# Tuning a nanobody against a ribonuclease regulator domain protein

The target is a protein from Alteromonadaceae that contains a regulator of ribonuclease activity B domain. Its sequence may represent just one domain of the protein.

Target sequence: MLGIDTFPEDDQTSQILAEMAESGIDLSQEMKIDFIGAFEFKETAEEAIKIVESLVISGRQFETVKLAKPEFGGGVELIASLTLVPTQEVITEIDDAFTTCIENLRGYSDGWGVELEM

The binder is a nanobody of 122 residues.

Starting design: QVQLVESGGGSVQPGGSLRLSCVVSGYNIRIFYAGWFRQVPGKGLEWVSGISSRTGTTYYADSVKGRFTISQDNAKNTVYLQMNSLKPEDTAMYYCAALVLQLDKLYSREYWGKGTQVTVSS

Co-folded model of the target and the binder:
């Protein structure tokens, strides 16, 4: 399956953050960041929750891990969230660890985003 | 929602040419990378070509270098794959995939099309 790692450009995260900033988002603030995994089977996704909750990345842990129905298609999404200032270095570090973890559990990393407070 | 729709597939004789198109649609989106993959029934997905939408840098699998050209039209959110000097081993279902940011939701995600068939045979 295609992941962010499939494309050759190493600095994808910086470009995404730059586009968010150009659209008016203040990236100097702590924000709730969601990392999204995709699983074919609910049972596999349910098993992954505890493992992802226990993941520690440079002293950080996900604050919430939940399952959701995908916007399009079948299967199950796992959404792992934490609050941080979204820099390229930090996002890349967490995304790499999350992706490795999800892939070891037979899932796929399916992107990340900023959760907006309304 | 973000949707990728491939077109331009079909049947062609060896040595022929086809041009595949992938239209990326969605509200308030930005494409960062797009690429083409192919799959022969009973085999895994094979990466074919990719393009960085921001820099325009192109990448190719060794099996298609010199024969295939990837390009983009950012005004139309469309990615193209020009396939020349086609061989029977190029026969496959071709899928477009893209890394897309939805600015209204601030999520960057990977999206796939449903594929377009390319058949190269006498």
């Amino acid at each position: 399956m295609l992941g962010i790692d499939t494309f050759p450009e190493d600095d994808q995260t910086s470009q995404i953050l730059a586009e968010m900033a150009e659209s008016g988002i203040d990236l100097s603030q702590e924000m709730k960041i969601d990392f999204i995994g995709a699983f074919e089977f609910k049972e596999t996704a349910e098993e992954a929750i505890k493992i992802v909750e226990s993941l520690v990345i440079s002293g950080r842990q996900f604050e919430t891990v939940k399952l959701a129905k995908p916007e399009f298609g079948g299967g199950v999404e796992l959404i792992a969230s934490l609050t941080l200032v979204p820099t390229q270095e930090v996002i890349t570090e967490i995304d790499d660890a999350f992706t490795t973890c999800i892939e070891n559990l037979r899932g796929y990393s399916d992107g990340w985003g900023v959760e907006l407070e309304m | 929602q973000v949707q990728l729709v491939e077109s331009g597939g079909g049947s062609v004789q060896p040595g022929g040419s086809l041009r595949l198109s992938c239209v990326v649609s969605g509200y308030n989106i930005r494409i960062f990378y797009a690429g083409w993959f192919r799959q022969v029934p009973g085999k895994g997905l094979e990466w074919v070509s990719g393009i960085s939408s921001r820099t325009g840098t192109t990448y190719y699998a060794d099996s298609v270098k010199g024969r295939f050209t990837i390009s983009q039209d950012n005004a139309k959110n469309t990615v193209y794959l020009q396939m020349n000097s086609l061989k029977p081993e190029d026969t496959a279902m071709y899928y477009c995939a893209a890394l897309v940011l939805q600015l209204d939701k601030l999520y960057s995600r990977e999206y796939w099309g449903k594929g377009t068939q390319v058949t190269v045979s006498s």

The site on the target includes a helix running through Gln12 to Ser23, strands carrying Asp34, Ile36, Glu77 and Asp110 to Val114, and nearby loops. Numbering is sequential along each chain and follows no antibody scheme.

All structures and effects on binding here are computed, by modelling and judging the interface, and none is measured. Each mutant changes one nanobody residue in the parent, the best design so far, and is compared with that parent.

## 1. What does isoleucine in place of Leu101 do?

Prediction: The mutation is very harmful, and the starting design remains the parent.

Leu101, in CDR3, rests against the target's Ile16, Glu19 and Met20. Isoleucine is equally large and hydrophobic, yet the mutant cannot be placed reliably on the target. It branches closer to the backbone, which may be a poor fit against this helix.

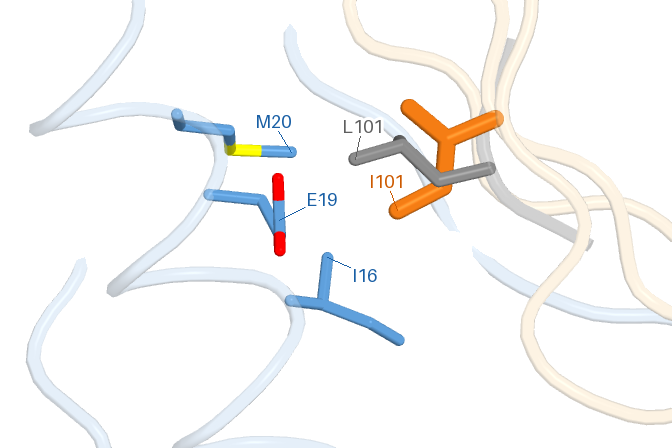
Isoleucine in place of Leu101 near the target's Ile16, Glu19 and Met20, with the old side chain gray, the new one orange and target residues blue. These views use one predicted model apiece and draw its polar contacts as dashes; the text counts only contacts that most of the models share.

## 2. How does arginine fare in place of Leu99?

Prediction: This mutant binds more tightly in the model and becomes the parent.

Leu99, in CDR3, lies against the target's Gln12. Arginine keeps that contact and adds a hydrogen bond to it. A long side chain with a polar tip probably suits glutamine better than a purely hydrophobic one. The gain comes even though the nanobody's Ser108 loses its side-chain hydrogen bond to the target backbone.

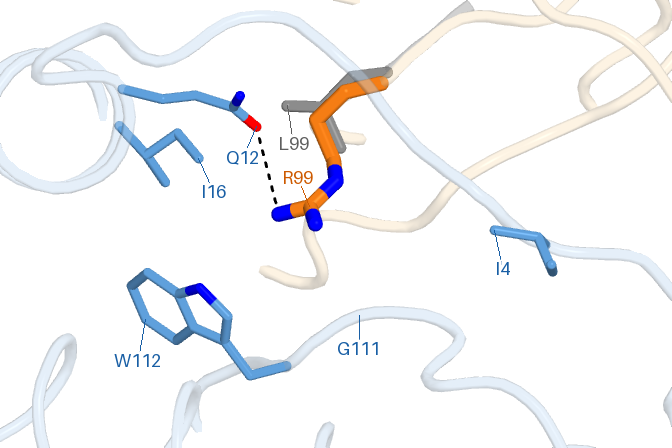
Arginine in place of Leu99, with the target's Gln12, Ile16 and Trp112 among the residues drawn.

## 3. What follows from isoleucine in place of Leu106?

Prediction: The calculation strongly disfavors it, so the parent stays.

Leu106, in CDR3, nestles among the target's Met20, Ile25, Val114 and Leu116, while its backbone hydrogen-bonds to that of Val114. With isoleucine, no trustworthy complex emerges. The hydrophobic patch seems to need leucine's shape, and moving the branch could disturb both the packing and the backbone pairing.

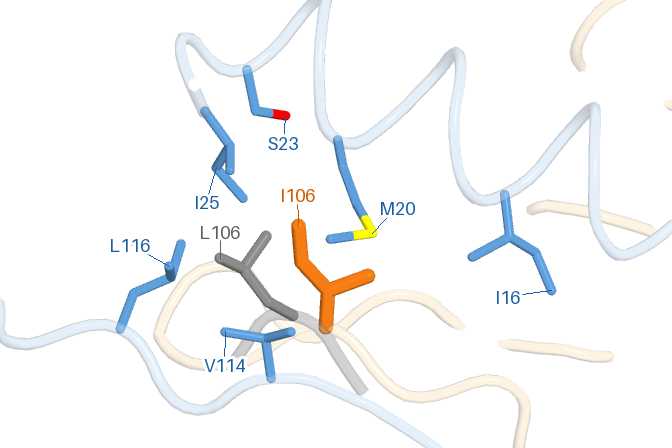
Isoleucine in place of Leu106, near target residues including Met20, Ile25, Val114 and Leu116.

## 4. What happens with tyrosine in place of Arg109?

Prediction: The mutant comes out behind and is set aside.

Arg109, in CDR3, touches the target's Ile36 and Asp110 and forms salt bridges with its Glu77 and Asp110. Tyrosine preserves the packing but has no charge to offer. Losing the salt bridges is the likely cost, and a new backbone hydrogen bond from the neighboring nanobody residue does not make up for it.

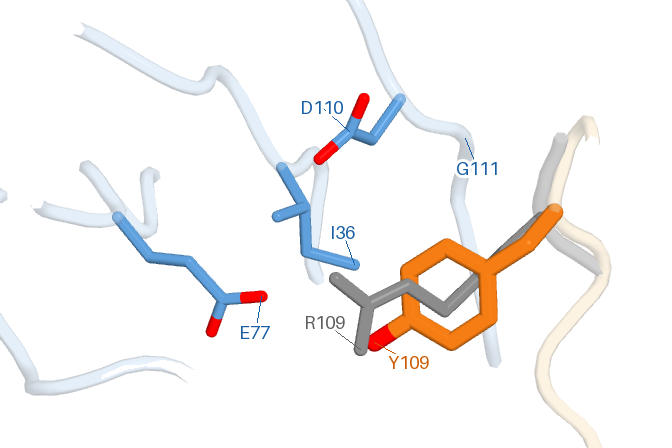
Tyrosine in place of Arg109, beside the target's Ile36, Glu77, Asp110 and Gly111.

## 5. What is the effect of glutamate in place of Asp104?

Prediction: The mutation is harmless but brings no clear gain, and the parent keeps aspartate.

Either side chain at this CDR3 position only grazes the target's Leu116. Lengthening a residue at the edge of the interface while keeping its charge gives the target little to respond to.

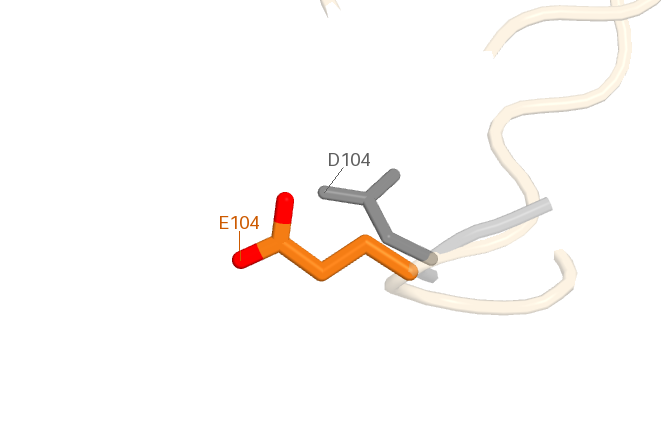
Glutamate in place of Asp104, with no target residue close enough to be drawn.

## 6. How does tyrosine fare in place of Phe32?

Prediction: This is a loss, and the parent is unchanged.

Phe32, in CDR1, sits on the target helix at Gln15, Ile16 and Glu19. Tyrosine meets the same residues, and its hydroxyl gains no hydrogen bond to them. Meanwhile, the nanobody's Leu101 slips off the target's Met20, and Leu106 off Val114. The extra bulk may unsettle the nearby hydrophobic packing.

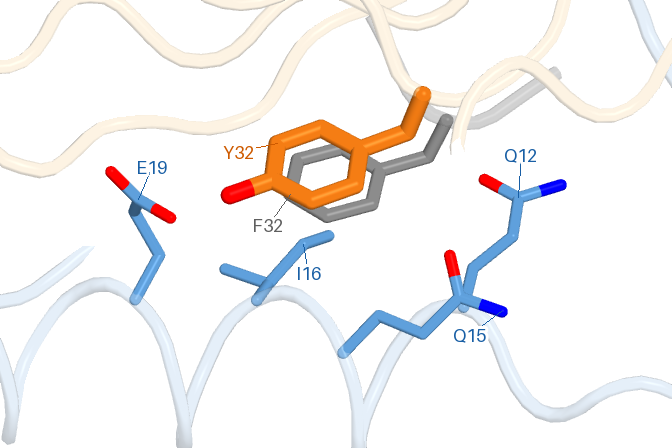
Tyrosine in place of Phe32, facing the target's Gln12, Gln15, Ile16 and Glu19.

## 7. What does isoleucine in place of Phe32 do?

Prediction: The mutation is helpful, and this mutant takes over as parent, carrying Ile32 and Arg99.

Isoleucine keeps the ring's contacts with the target's Gln15, Ile16 and Glu19 and also touches Gln12. The nanobody's Ser52 gains a hydrogen bond to Gln15, though its Lys105 loses a salt bridge to the target's Glu71. A compact side chain may let the helix settle more snugly against the nanobody.

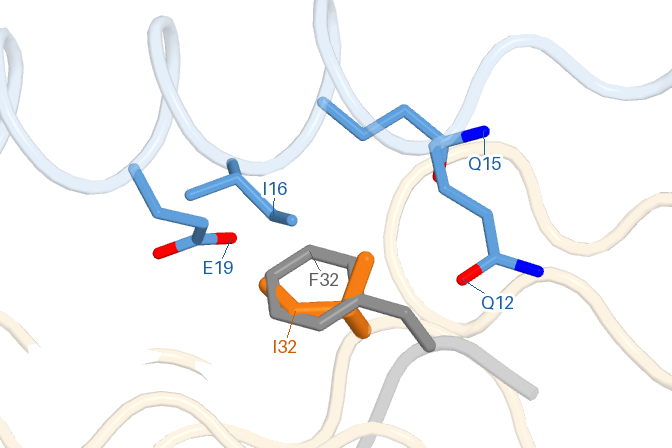
Isoleucine in place of Phe32, facing the target's Gln12, Gln15, Ile16 and Glu19.

## 8. What follows from glutamate in place of Gly50?

Prediction: The mutant binds more weakly in the model, so glycine stays.

Gly50, in CDR2, has no lasting contact with the target, and glutamate merely brushes the target's Thr6. The nanobody's Lys105 regains its salt bridge, but Arg109 loses the one to the target's Asp110. An unpaired negative charge may be unwelcome beside so acidic a target.

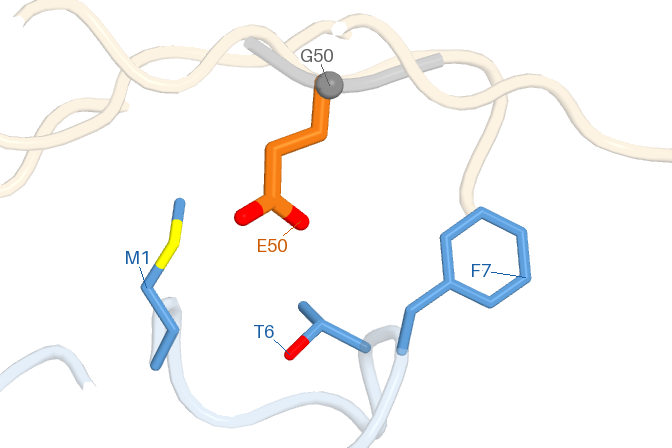
Glutamate in place of Gly50, near the target's Met1, Thr6 and Phe7.

## 9. What happens with leucine in place of Glu110?

Prediction: The mutant comes out about level with the parent and is not carried forward.

The nanobody's Glu110, in CDR3, only skims the target's Gly3, Ile4 and Asp110. Leucine makes similarly faint contact with Met1 and Asp110. A hydrophobic side chain apparently earns little without a surface to bury itself against.

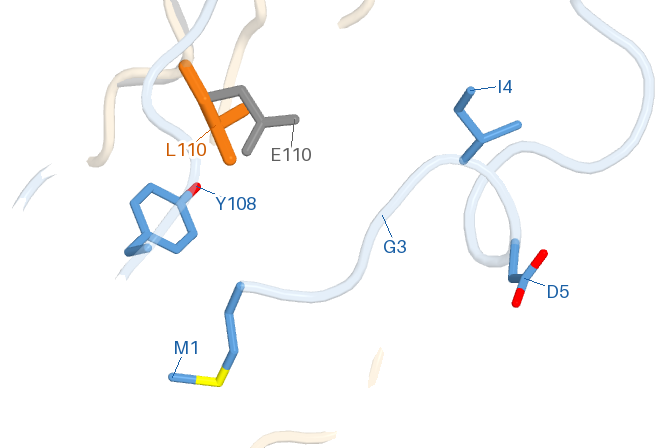
Leucine in place of Glu110, near the target's Met1, Gly3, Ile4, Asp5 and Tyr108.

## 10. What is the effect of asparagine in place of Ser108?

Prediction: The calculation favors this mutant, which becomes the parent.

Ser108, in CDR3, touches the target's Ile16 and pairs backbone to backbone with the target's Trp112. Asparagine keeps both interactions, leans on that tryptophan and adds a side-chain hydrogen bond to its backbone. The amide probably has the reach to reinforce the pairing with the strand. The nanobody's Lys105 also recovers its salt bridge to the target's Glu71.

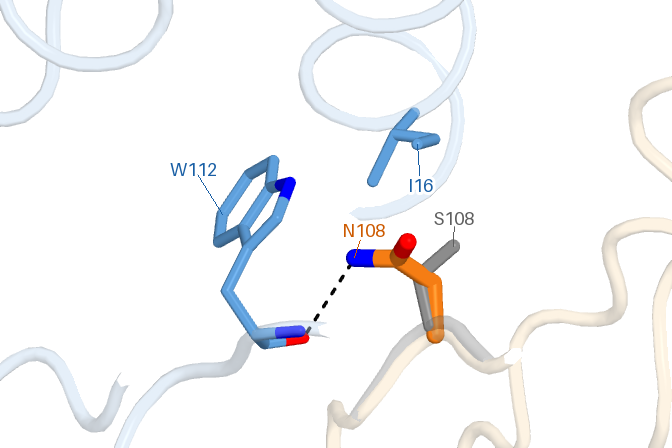
Asparagine in place of Ser108, beside the target's Ile16 and Trp112.

## 11. How does phenylalanine fare in place of Ile32?

Prediction: This is a large loss, and the parent keeps isoleucine.

The mutation restores the original residue, now alongside Asn108. Both side chains touch the target's Gln15, Ile16 and Glu19, so the difference shows up nearby. The nanobody's Ser52 loses its hydrogen bond to Gln15, Arg54 leaves Glu19, and Arg99 leaves Ile16. The ring may hold these neighbors away from the helix.

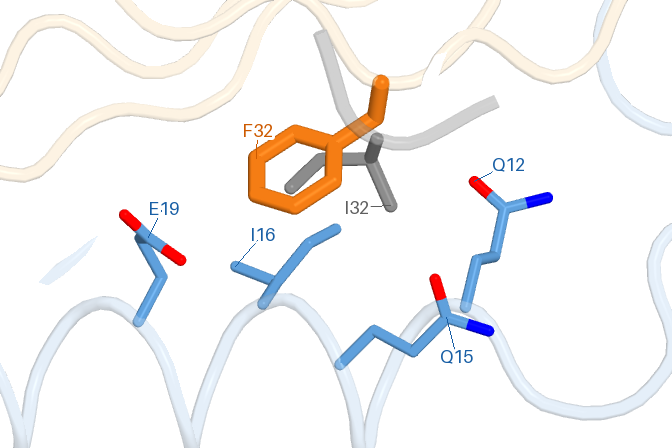
Phenylalanine in place of Ile32, facing the target's Gln12, Gln15, Ile16 and Glu19.

## 12. What does tryptophan in place of Asn108 do?

Prediction: The mutant falls far behind, and asparagine stays.

Tryptophan retains the packing with the target's Ile16 and Trp112 and the backbone pairing, and it extends to Gly111. However, the side-chain hydrogen bond to the target backbone disappears, and the nanobody's Arg99 leaves Ile16. Extra surface seems a poor substitute for a well-placed polar group.

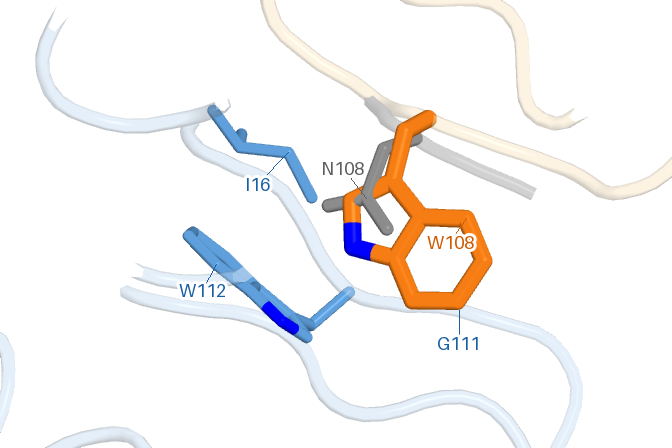
Tryptophan in place of Asn108, beside the target's Ile16, Gly111 and Trp112.

## 13. What follows from leucine in place of Ile32?

Prediction: The mutation is harmful, leaving the parent as it is.

Leucine still touches the target's Ile16 and Glu19 but loses Gln15. The nanobody's Arg30 and Arg54 also stop packing against Glu19. Since the isomers are the same size, compactness alone cannot explain the preference. Isoleucine's branch near the backbone probably matches this spot better.

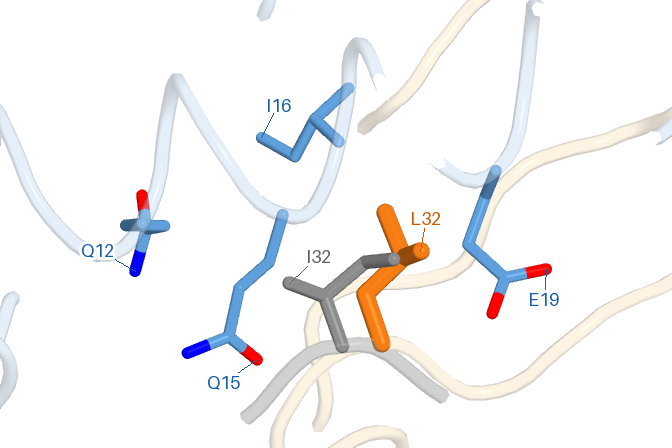
Leucine in place of Ile32, facing the target's Gln12, Gln15, Ile16 and Glu19.

## 14. What happens with arginine in place of Leu101?

Prediction: The calculation heavily disfavors this mutant, and leucine stays.

In this parent, Leu101 lies against the target's Glu19 and Met20. Arginine could in principle pair with the glutamate, but the model finds no dependable arrangement for the complex. Taken with the isoleucine mutant, this suggests that the position needs both leucine's shape and its hydrophobicity.

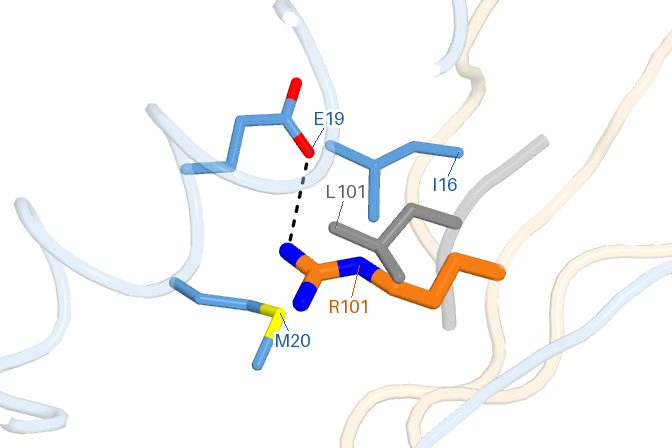
Arginine in place of Leu101, near the target's Ile16, Glu19 and Met20.

## 15. What is the effect of aspartate in place of Asn108?

Prediction: The mutation is very harmful and is dropped.

Asn108 hydrogen-bonds through its side chain to the backbone of the target's Trp112. Aspartate has nearly the same shape, yet the mutant's position on the target becomes uncertain. It lacks the amide's hydrogen-bond donor and would bring a negative charge next to backbone oxygens and the target's Ile16, a plausible double penalty.

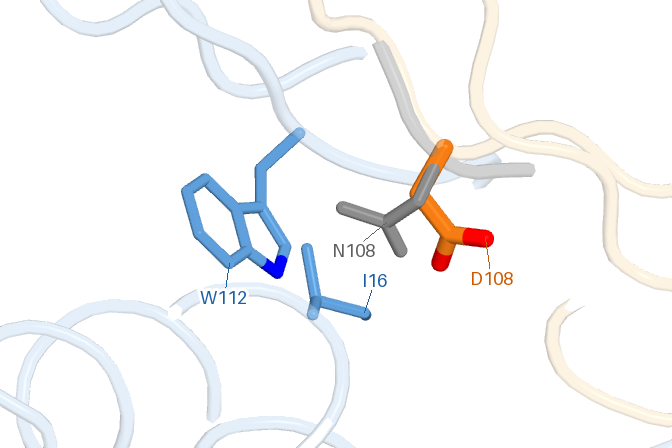
Aspartate in place of Asn108, near the target's Ile16 and Trp112.

## 16. How does glycine fare in place of Asn108?

Prediction: The mutant binds much more weakly in the model, so the parent stands.

Glycine keeps the backbone pairing with the target's Trp112. It gives up the side-chain hydrogen bond and the packing against that tryptophan and Ile16, and it may also loosen CDR3. Backbone pairing alone appears to be too little here.

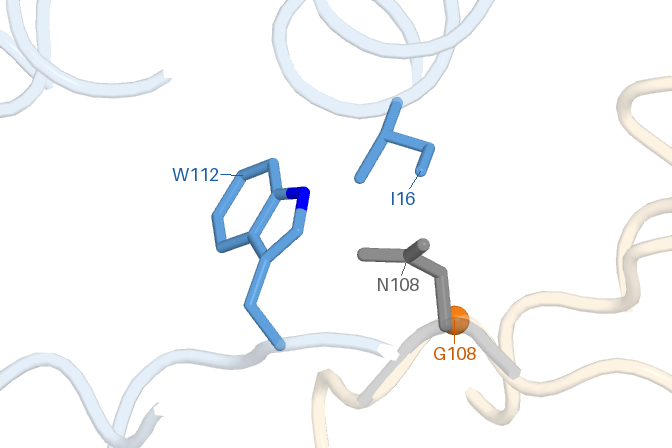
Glycine in place of Asn108, beside the target's Ile16 and Trp112.

## 17. What does tryptophan in place of Ile32 do?

Prediction: This is a large loss, and isoleucine is retained.

Ile32 fits against the target's Gln15, Ile16 and Glu19, whereas the tryptophan mutant yields no convincing bound structure. There are no new contacts to inspect, but crowding against the helix would agree with the results for phenylalanine and tyrosine.

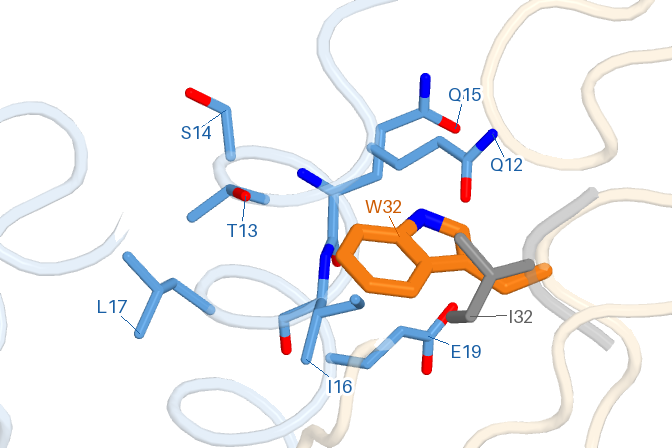
Tryptophan in place of Ile32, with the mutant laid onto the parent's pose near target residues including Gln15, Ile16 and Glu19.

## The resulting design

The best design is mutant 10, which carries isoleucine in place of Phe32, arginine in place of Leu99 and asparagine in place of Ser108. It is predicted to bind much more tightly than the starting design, and its interface is modelled with confidence.

Final design: QVQLVESGGGSVQPGGSLRLSCVVSGYNIRIIYAGWFRQVPGKGLEWVSGISSRTGTTYYADSVKGRFTISQDNAKNTVYLQMNSLKPEDTAMYYCAARVLQLDKLYNREYWGKGTQVTVSS

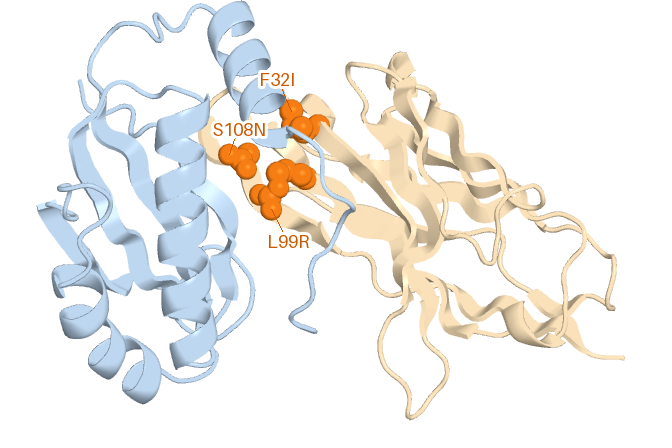
The whole final complex, with the target pale blue, the nanobody pale orange and the side chains that differ from the start as orange spheres.

## What this target wants from a binder

Against the target helix, the predictions favor precisely shaped aliphatic side chains: isoleucine at nanobody position 32, and leucine at 101 and 106, the latter also reaching the target's Val114 and Leu116. Arginine is favored over leucine at 99, where it first hydrogen-bonds to the target's Gln12 and, in the final design, rests on Ile16.

Along the target's strands, the predictions favor backbone pairing from nanobody positions 106 and 108, reinforced by asparagine's small, neutral amide at 108. They also favor the positive charge of Arg109, facing the target's Glu77 and Asp110. The nanobody's Arg30, Arg54 and Lys105 form further modelled salt bridges, and its Tyr107 hydrogen-bonds to the target's Asp34, though no mutant tests these residues.

The predictions argue against aromatic rings at nanobody position 32, exchanging leucine and isoleucine at 32, 101 or 106, arginine at 101, and acidic residues at 50 or 108. They also disfavor very large or absent side chains at 108. The mutations tried at the peripheral positions 104 and 110 make little predicted difference.